Target, an NTF2 domain-containing protein: MIDFDSAKAACEAYVRCLTESDLEALLDLFADDAAIEDPVGTDWREGKEVLRAFYAEACQGVAKAELTGNPRVAGNEVAFPFNVTAGAPGQQVVINIIDIFKFNEDGKIATMRAFWGPNNMAS

Starting nanobody binder, numbered sequentially along the chain: EVQLVESGGGLVQPGGSLRLSCAASGFTFSKYVMSWVRQAPGKGLEWIGTIIEEDWPIYNPSLKSLVTISRDNSKNTLYLQMNSLRAEDTATYYCAARKRFGINFFSLNFDYWGQGTTVTVSS

Co-folded model of the target and the binder:
Amino acid sequence: MIDFDSAKAACEAYVRCLTESDLEALLDLFADDAAIEDPVGTDWREGKEVLRAFYAEACQGVAKAELTGNPRVAGNEVAFPFNVTAGAPGQQVVINIIDIFKFNEDGKIATMRAFWGPNNMAS
Amino acid sequence: EVQLVESGGGLVQPGGSLRLSCAASGFTFSKYVMSWVRQAPGKGLEWIGTIIEEDWPIYNPSLKSLVTISRDNSKNTLYLQMNSLRAEDTATYYCAARKRFGINFFSLNFDYWGQGTTVTVSS
């Protein structure tokens, strides 16, 4: 079971690292064998090198990521709402996302699932 | 061998319309995310839009009212409908493909690029 403050810190670090393009700090949140499903319904990306490639591209285009509500913690999982603003200035799209992190016993993210789709996008 | 071949470019008068096509071969078209990108003379690449599924196009907000992107997975073809064309829409238009989709939908890092088709909007 992960405590609330640790889970919340991970959510805050995730959105901060996306905003600041701090790729190494972002990847350090994840277990070495972590997997992500982003968005839910697409193929899982597994392993730190695959995640590195994905987040390197994401960081290049994300202008801002920010929490939009308090994280919800249960067991070893956290669900949290946040917004991503992506794209060039004047050509940005805002995505409303809920992520779920599942932590391992070392407090690293073992899996992440990102809930968003066509109805969660605005410009 | 992968091929993306754009067609339908040419000279069009201001206020006119044009439909571009991109014929794809050498890969499983339905498993790829498809994009249109353009480059005006002397300018950088501009992302026009990306289509994940037949019912999920995502557009550059500055172009959303002017363009419609569609795909026909049974014909391995991507389309770009452009309306109310202006001189500033003069550009080379590229079809591009990438296998993975996520928050990086705006990325210009593609697995495959077409050679482009030129659209000239002129009186």
């Amino acid at each position: 079971m992960i405590d609330f403050d640790s889970a919340k810190a991970a959510c805050e670090a995730y959105v901060r690292c996306l905003t600041e393009s701090d790729l190494e700090a972002l990847l350090d949140l994840f277990a070495d064998d972590a997997a992500i499903e982003d968005p839910v319904g697409t193929d899982w990306r597994e392993g730190k090198e695959v995640l590195r490639a994905f987040y390197a591209e994401a960081c290049q285009g994300v202008a801002k990521a920010e929490l939009t509500g308090n994280p919800r913690v249960a067991g070893n999982e956290v669900a949290f709402p946040f917004n991503v603003t992506a794209g060039a200035p004047g050509q940005q799209v805002v995505i409303n996302i809920i992520d779920i992190f599942k932590f391992n016993e070392d407090g690293k993210i073992a899996t992440m699932r990102a809930f968003w789709g066509p109805n969660n996008m605005a410009s | 061998e992968v091929q993306l071949v754009e067609s339908g470019g040419g000279l069009v008068q201001p206020g006119g319309s044009l439909r571009l096509s991109c014929a794809a071969s050498g890969f499983t078209f339905s498993k790829y995310v498809m994009s249109w990108v353009r480059q005006a003379p002397g300018k950088g690449l501009e992302w026009i839009g990306t289509i994940i599924e037949e019912d999920w196009p995502i557009y550059n907000p500055s172009l959303k009212s002017l363009v419609t992107i569609s795909r026909d997975n049974s014909k391995n073809t991507l389309y770009l409908q452009m309306n109310s064309l202006r001189a500033e829409d003069t550009a080379t238009y590229y079809c591009a493909a990438r296998k993975r989709f996520g928050i990086n939908f705006f990325s210009l890092n593609f697995d495959y690029w077409g050679q482009g088709t030129t659209v000239t909007v002129s009186s």

All structures and binding changes here are predicted by a computational model, not measured.

## Trial 1: position 104

Binder asparagine 104 goes to alanine in the CDR3 loop. The asparagine touches target Phe54 and Glu57 and hydrogen-bonds to the latter. For this variant, the interface is predicted to bind better, and it becomes the working design.

Ala104 keeps only the Glu57 contact, while binder Phe106 gains target Gly87 and binder Ser107 gains Glu57. A smaller side chain may let the loop settle better, despite some contacts lost elsewhere.

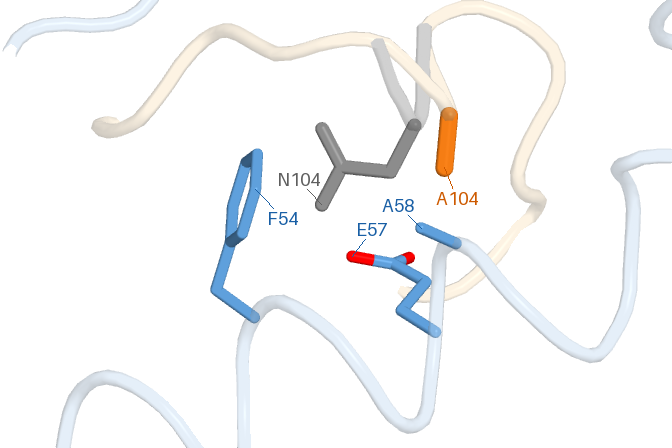
Asparagine 104 (gray) to alanine (orange), with target Phe54, Glu57 and Ala58 (blue). Here and below, any dashes link polar atoms that lie close in one sampled model; only those that persist from model to model count as bonds in the text.

## Trial 2: positions 102, 105 and 107

The binder is altered by glycine 102 to histidine, phenylalanine 105 to serine and serine 107 to asparagine. On the target, Gly102 grazes Asp38, Arg45, Phe54 and Trp116, Phe105 rests against Val93, Ile95 and Met121, and Ser107 hydrogen-bonds to Glu57. The predicted grip loosens, so the working design stands.

His102 meets target Phe54, Glu57 and Ala58, but Ser105 has no lasting partner and Asn107 loses the hydrogen bond. Uncovering the hydrophobic patch is a plausible cost, though no substitution is isolated.

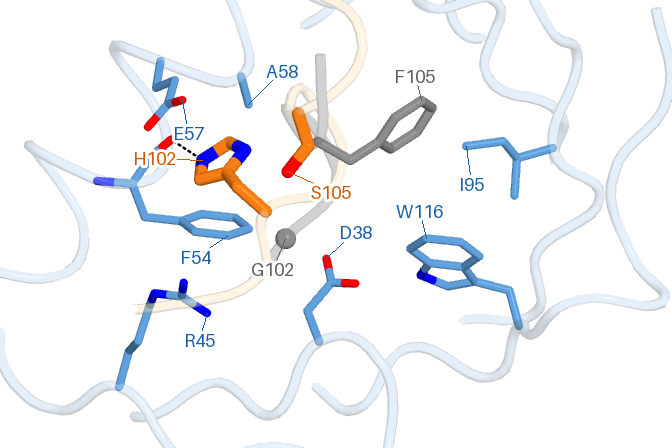
Glycine 102 to histidine and phenylalanine 105 to serine, with target residues including Phe54, Glu57 and Ile95.

## Trial 3: positions 54, 58 and 110

The binder substitutions are glutamate 54 to serine, isoleucine 58 to tyrosine and phenylalanine 110 to tyrosine. Only Ile58, in CDR2, has a steady target contact, with Met121. With these included, the binder is expected to outbind the working design, and all three carry forward.

The pose shifts, and Tyr58 lies across target Trp116, Gly117, Pro118 and Met121, largely taking over from binder Trp56. The broad ring may suit this surface, but this trial cannot assign credit.

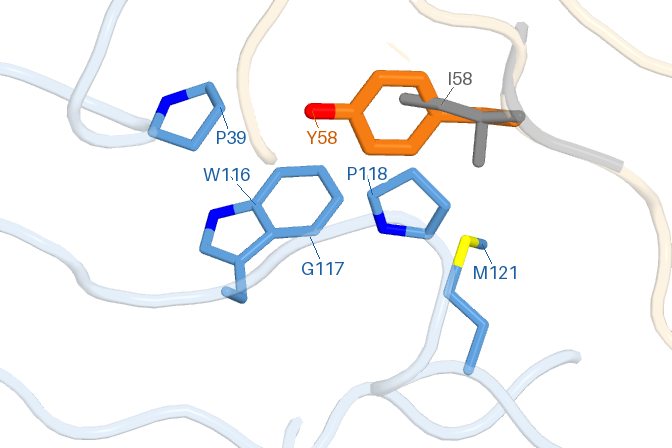
Isoleucine 58 to tyrosine, the old binder overlaid on the new pose, with target Pro39, Trp116, Gly117, Pro118 and Met121.

## Trial 4: positions 58, 100 and 107

Binder tyrosine 58 goes to isoleucine, arginine 100 to glutamate and serine 107 to threonine. Tyr58 covers the target's Trp116 patch, Arg100 touches target Arg45 and hydrogen-bonds to the Asp43 backbone, and Ser107 bonds to target Glu57. In simulations of the complex, this variant is predicted to bind far less favorably than the working design and is dropped.

Ile58 keeps only target Pro118 and Met121, Glu100 forms a salt bridge with Arg45, and Thr107 moves to Gln60. The reduced coverage at 58 may contribute.

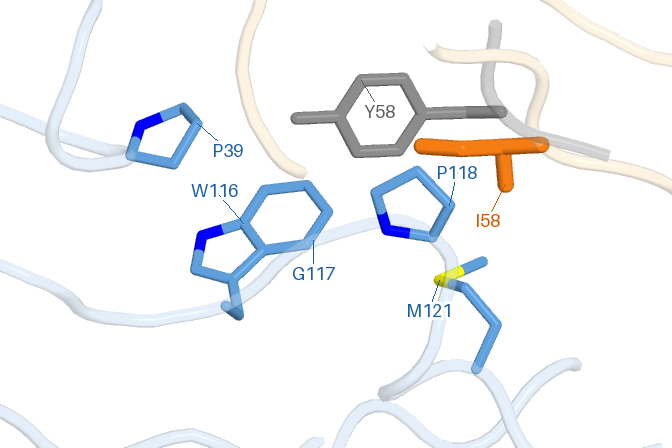
Tyrosine 58 to isoleucine, with target Pro39, Trp116, Gly117, Pro118 and Met121.

## Trial 5: position 100

Binder arginine 100 goes to glutamate alone. The arginine bonds to the target's Asp43 backbone and lies against the like-charged Arg45. For this variant, the modelled interface binds worse, and arginine stays.

Glu100 trades the hydrogen bond for a salt bridge with target Arg45. One possible cost is placing an acid near a surface that also carries Asp38 and Asp43.

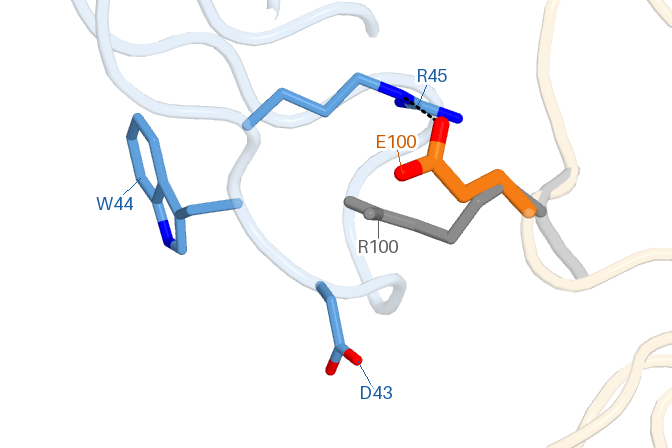
Arginine 100 to glutamate, with target Asp43, Trp44 and Arg45.

## Trial 6: position 102

The binder is altered by glycine 102 to leucine, where glycine only brushes target Asp38, Pro39, Phe54 and Trp116. Its predicted grip loosens greatly, so glycine stays.

Leu102 meets target Phe54, but other contacts go, including the hydrogen bond from binder Lys64 to target Asn119. The loop may need glycine's small size or backbone freedom to seat the binder.

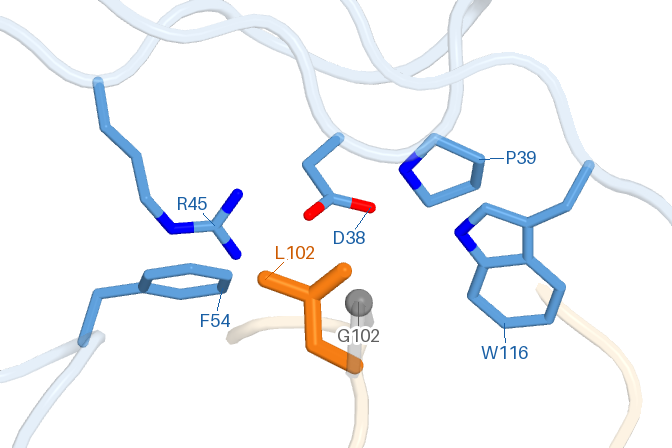
Glycine 102 to leucine, with target Asp38, Pro39, Arg45, Phe54 and Trp116.

## Trial 7: positions 57, 58 and 104

Binder proline 57 goes to tyrosine, tyrosine 58 to valine and alanine 104 to lysine. On the target, Pro57 grazes Pro118, Tyr58 covers the Trp116 patch, and Ala104 now touches Phe54, Glu57 and Ala58. With this set, the binder is predicted to underperform the working design by a wide margin, and none is kept.

Tyr57 still only grazes, Val58 retains just target Met121, and Lys104 brings positive charge near target Arg45. Lost coverage and repulsion could both contribute.

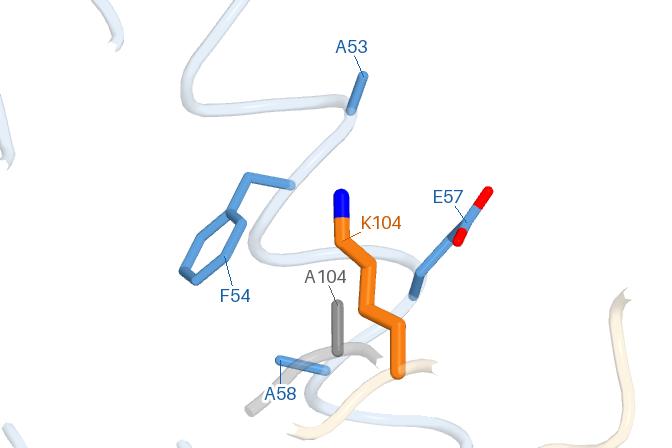
Alanine 104 to lysine, with target Ala53, Phe54, Glu57 and Ala58.

## Trial 8: position 58

Binder tyrosine 58, lying over target Trp116, Gly117, Pro118 and Met121, goes to tryptophan. In simulations, the variant is predicted to bind about as favorably as the working design, which keeps tyrosine.

Trp58 holds the same partners and adds target Pro39, while binder Phe101 and Ile103 lose contacts. Either ring seems sufficient for this patch.

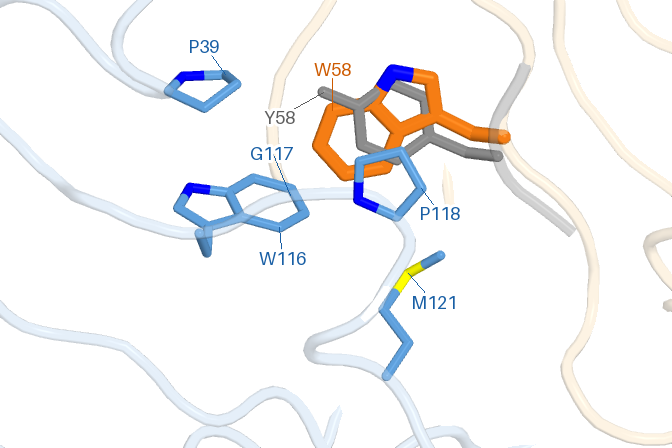
Tyrosine 58 to tryptophan, with target Pro39, Trp116, Gly117, Pro118 and Met121.

## Trial 9: position 109

Binder asparagine 109, hydrogen-bonded to target Glu57 and Gln60, goes to aspartate. For this variant, the interface is computed to bind worse, and asparagine stays.

Asp109 loses both bonds and sits near the target's Glu57. Replacing a hydrogen-bond donor with a repelling charge probably explains the result.

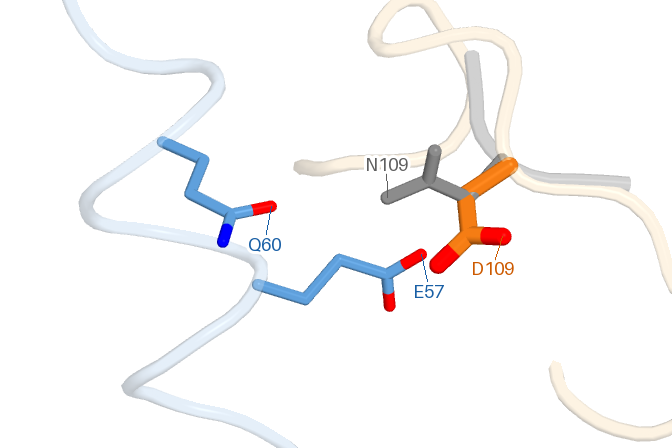
Asparagine 109 to aspartate, with target Glu57 and Gln60.

## Trial 10: position 108

The binder is altered by leucine 108 to glycine, at a CDR3 position with no lasting target contact. Its predicted grip tightens, and this becomes the working design.

Gly108 has no steady partner either, so contacts do not explain the gain. An effect on loop shape is possible.

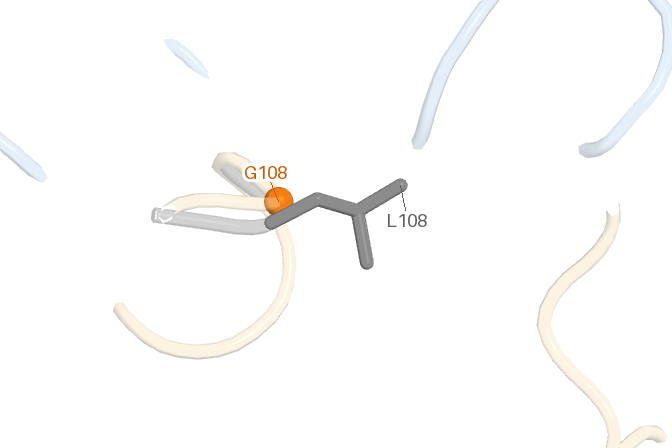
Leucine 108 to glycine, with no target residue near enough to draw.

## Trial 11: positions 100, 102 and 106

Binder arginine 100 goes to tyrosine, glycine 102 to alanine and phenylalanine 106 to methionine. On the target, Arg100 touches Asp43 and Arg45, Gly102 skims Asp38, Pro39 and Trp116, and Phe106 nestles among Ala86, Val93, Ile95, Trp116 and Met121. With these included, the binder is expected to fall far short of the working design, and the set is dropped.

Tyr100 and Ala102 make only glancing contacts, and Met106 keeps just target Val93. Lost hydrophobic packing and a disturbed loop are both plausible causes.

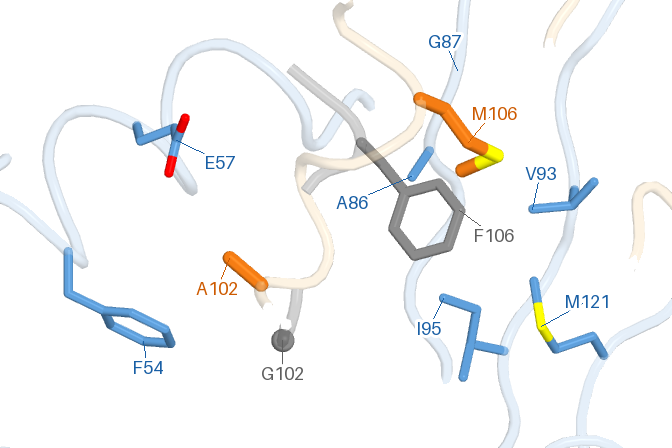
Phenylalanine 106 to methionine and glycine 102 to alanine, with target residues including Phe54, Val93, Ile95 and Met121.

## Trial 12: position 100

Binder arginine 100, against target Asp43 and Arg45, goes to lysine. In simulations, the variant is computed to bind about as favorably as the working design, which is unchanged.

Lys100 touches target Arg45 without bonding to Asp43, suggesting that this bond adds little.

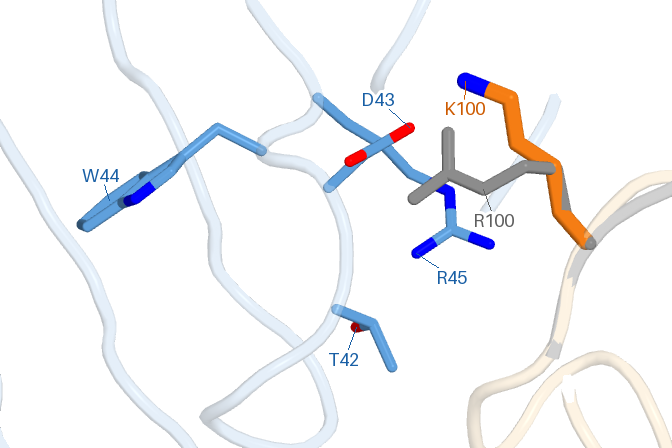
Arginine 100 to lysine, with target Thr42, Asp43, Trp44 and Arg45.

## Trial 13: position 103

Binder isoleucine 103, tucked among target Asp38, Phe54, Ala58 and Trp116, goes to tyrosine. For this variant, the predicted interface binds worse, and isoleucine stays.

Tyr103 hydrogen-bonds to target Asp38 and Trp116 and also reaches Val62, Ile95 and Ile97. However, binder Ala104 loses target Phe54 and Ala58, and binder Ser107 loses its bond to Glu57. The larger ring may lever its neighbours off the target helix.

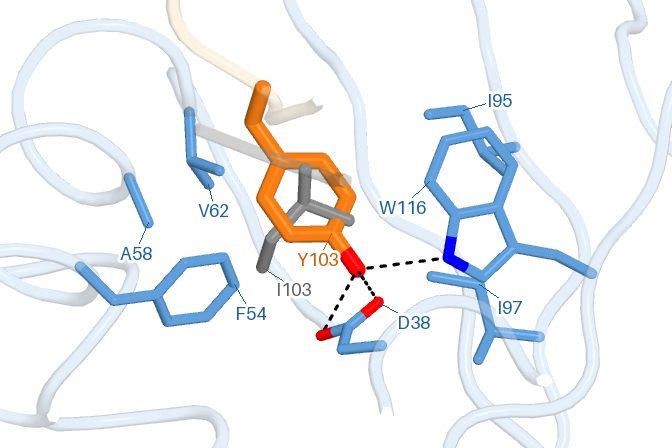
Isoleucine 103 to tyrosine, with target Asp38, Phe54, Ala58, Val62, Ile95, Ile97 and Trp116.

## Trial 14: position 100

The binder is altered by arginine 100 to alanine, trimming the side chain that meets target Asp43 and Arg45. Its modelled grip stays about as it was, and the working design keeps arginine.

Ala100 scarcely reaches target Arg45. Arginine's contacts therefore look dispensable, and glutamate's earlier penalty more likely comes from its negative charge.

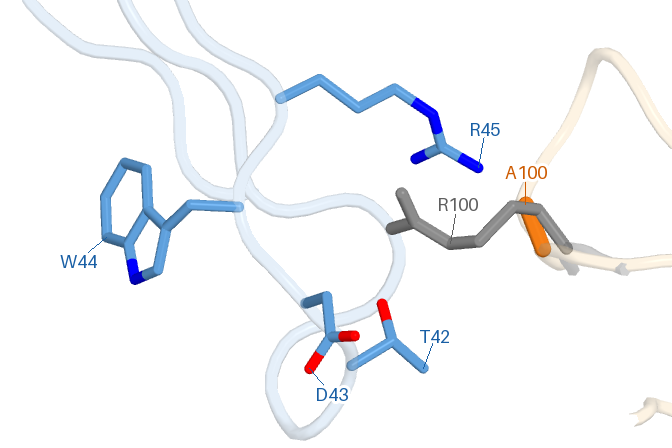
Arginine 100 to alanine, with target Thr42, Asp43, Trp44 and Arg45.

## Trial 15: position 58

Binder tyrosine 58, spanning target Trp116, Gly117, Pro118 and Met121, goes to isoleucine alone. With this substitution, the binder is predicted to underperform the working design greatly, so tyrosine stays.

Ile58 misses target Trp116 and Gly117. The binder's framework also gives up contacts: Trp47 and Pro61 lose target Met121, and Lys64 loses target Asn119. The ring appears both to cover the patch and to support the pose.

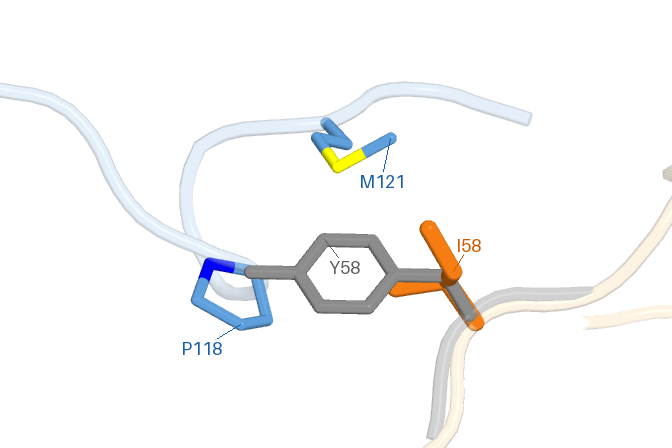
Tyrosine 58 to isoleucine, the old binder overlaid on the new pose, with target Pro118 and Met121.

## Trial 16: positions 100, 104 and 109

Binder arginine 100 goes to glutamate, alanine 104 to proline and asparagine 109 to lysine. On the target, Arg100 meets Asp43 and Arg45, Ala104 touches Phe54, Glu57 and Ala58, and Asn109 bonds to Glu57 and Gln60. In simulations, the variant is predicted to bind less favorably than the working design and is dropped.

Glu100 pairs with target Arg45, Pro104 keeps alanine's partners, and Lys109 bonds only to target Gln60. Glutamate was unfavorable alone and may contribute here, while the other effects remain unresolved.

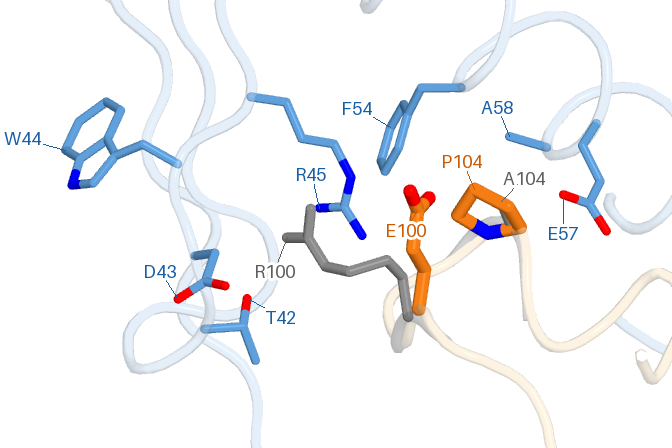
Alanine 104 to proline and arginine 100 to glutamate, with target residues including Asp43, Arg45, Phe54 and Glu57.

## The resulting design

The best design carries glutamate 54 to serine, isoleucine 58 to tyrosine, asparagine 104 to alanine, leucine 108 to glycine and phenylalanine 110 to tyrosine. It is predicted to bind far better than the start, with a confidently modelled interface.

Final sequence: EVQLVESGGGLVQPGGSLRLSCAASGFTFSKYVMSWVRQAPGKGLEWIGTIIESDWPYYNPSLKSLVTISRDNSKNTLYLQMNSLRAEDTATYYCAARKRFGIAFFSGNYDYWGQGTTVTVSS

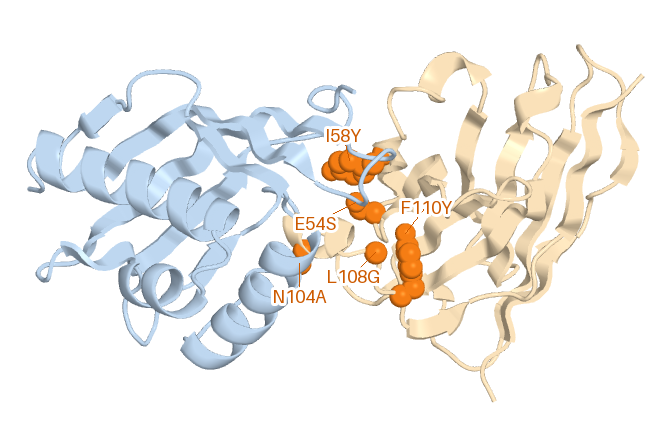
The final complex, with the target pale blue, the binder pale orange and the substituted side chains as orange spheres.

## What this target wants

The predictions favor an aromatic ring, tyrosine or tryptophan, at binder position 58, over target Trp116, Gly117, Pro118 and Met121. In CDR3 they favor a compact stretch near target Phe54: glycine at 102, isoleucine over tyrosine at 103, and alanine over asparagine at 104. They also favor asparagine at 109, bonding to target Glu57 and Gln60, and glycine at 108, for reasons the contacts leave open.

Binder Phe106 covers the hydrophobic strands around target Val93 and Ile95, and binder Ser107 bonds to target Glu57, though neither is tested alone. Position 100 accepts arginine, lysine or alanine.

The predictions disfavor acids at 100 and 109, bulk at 102, and a small branched side chain at 58. An added salt bridge or hydrogen bond does not ensure better predicted binding, particularly when neighbouring residues lose their contacts.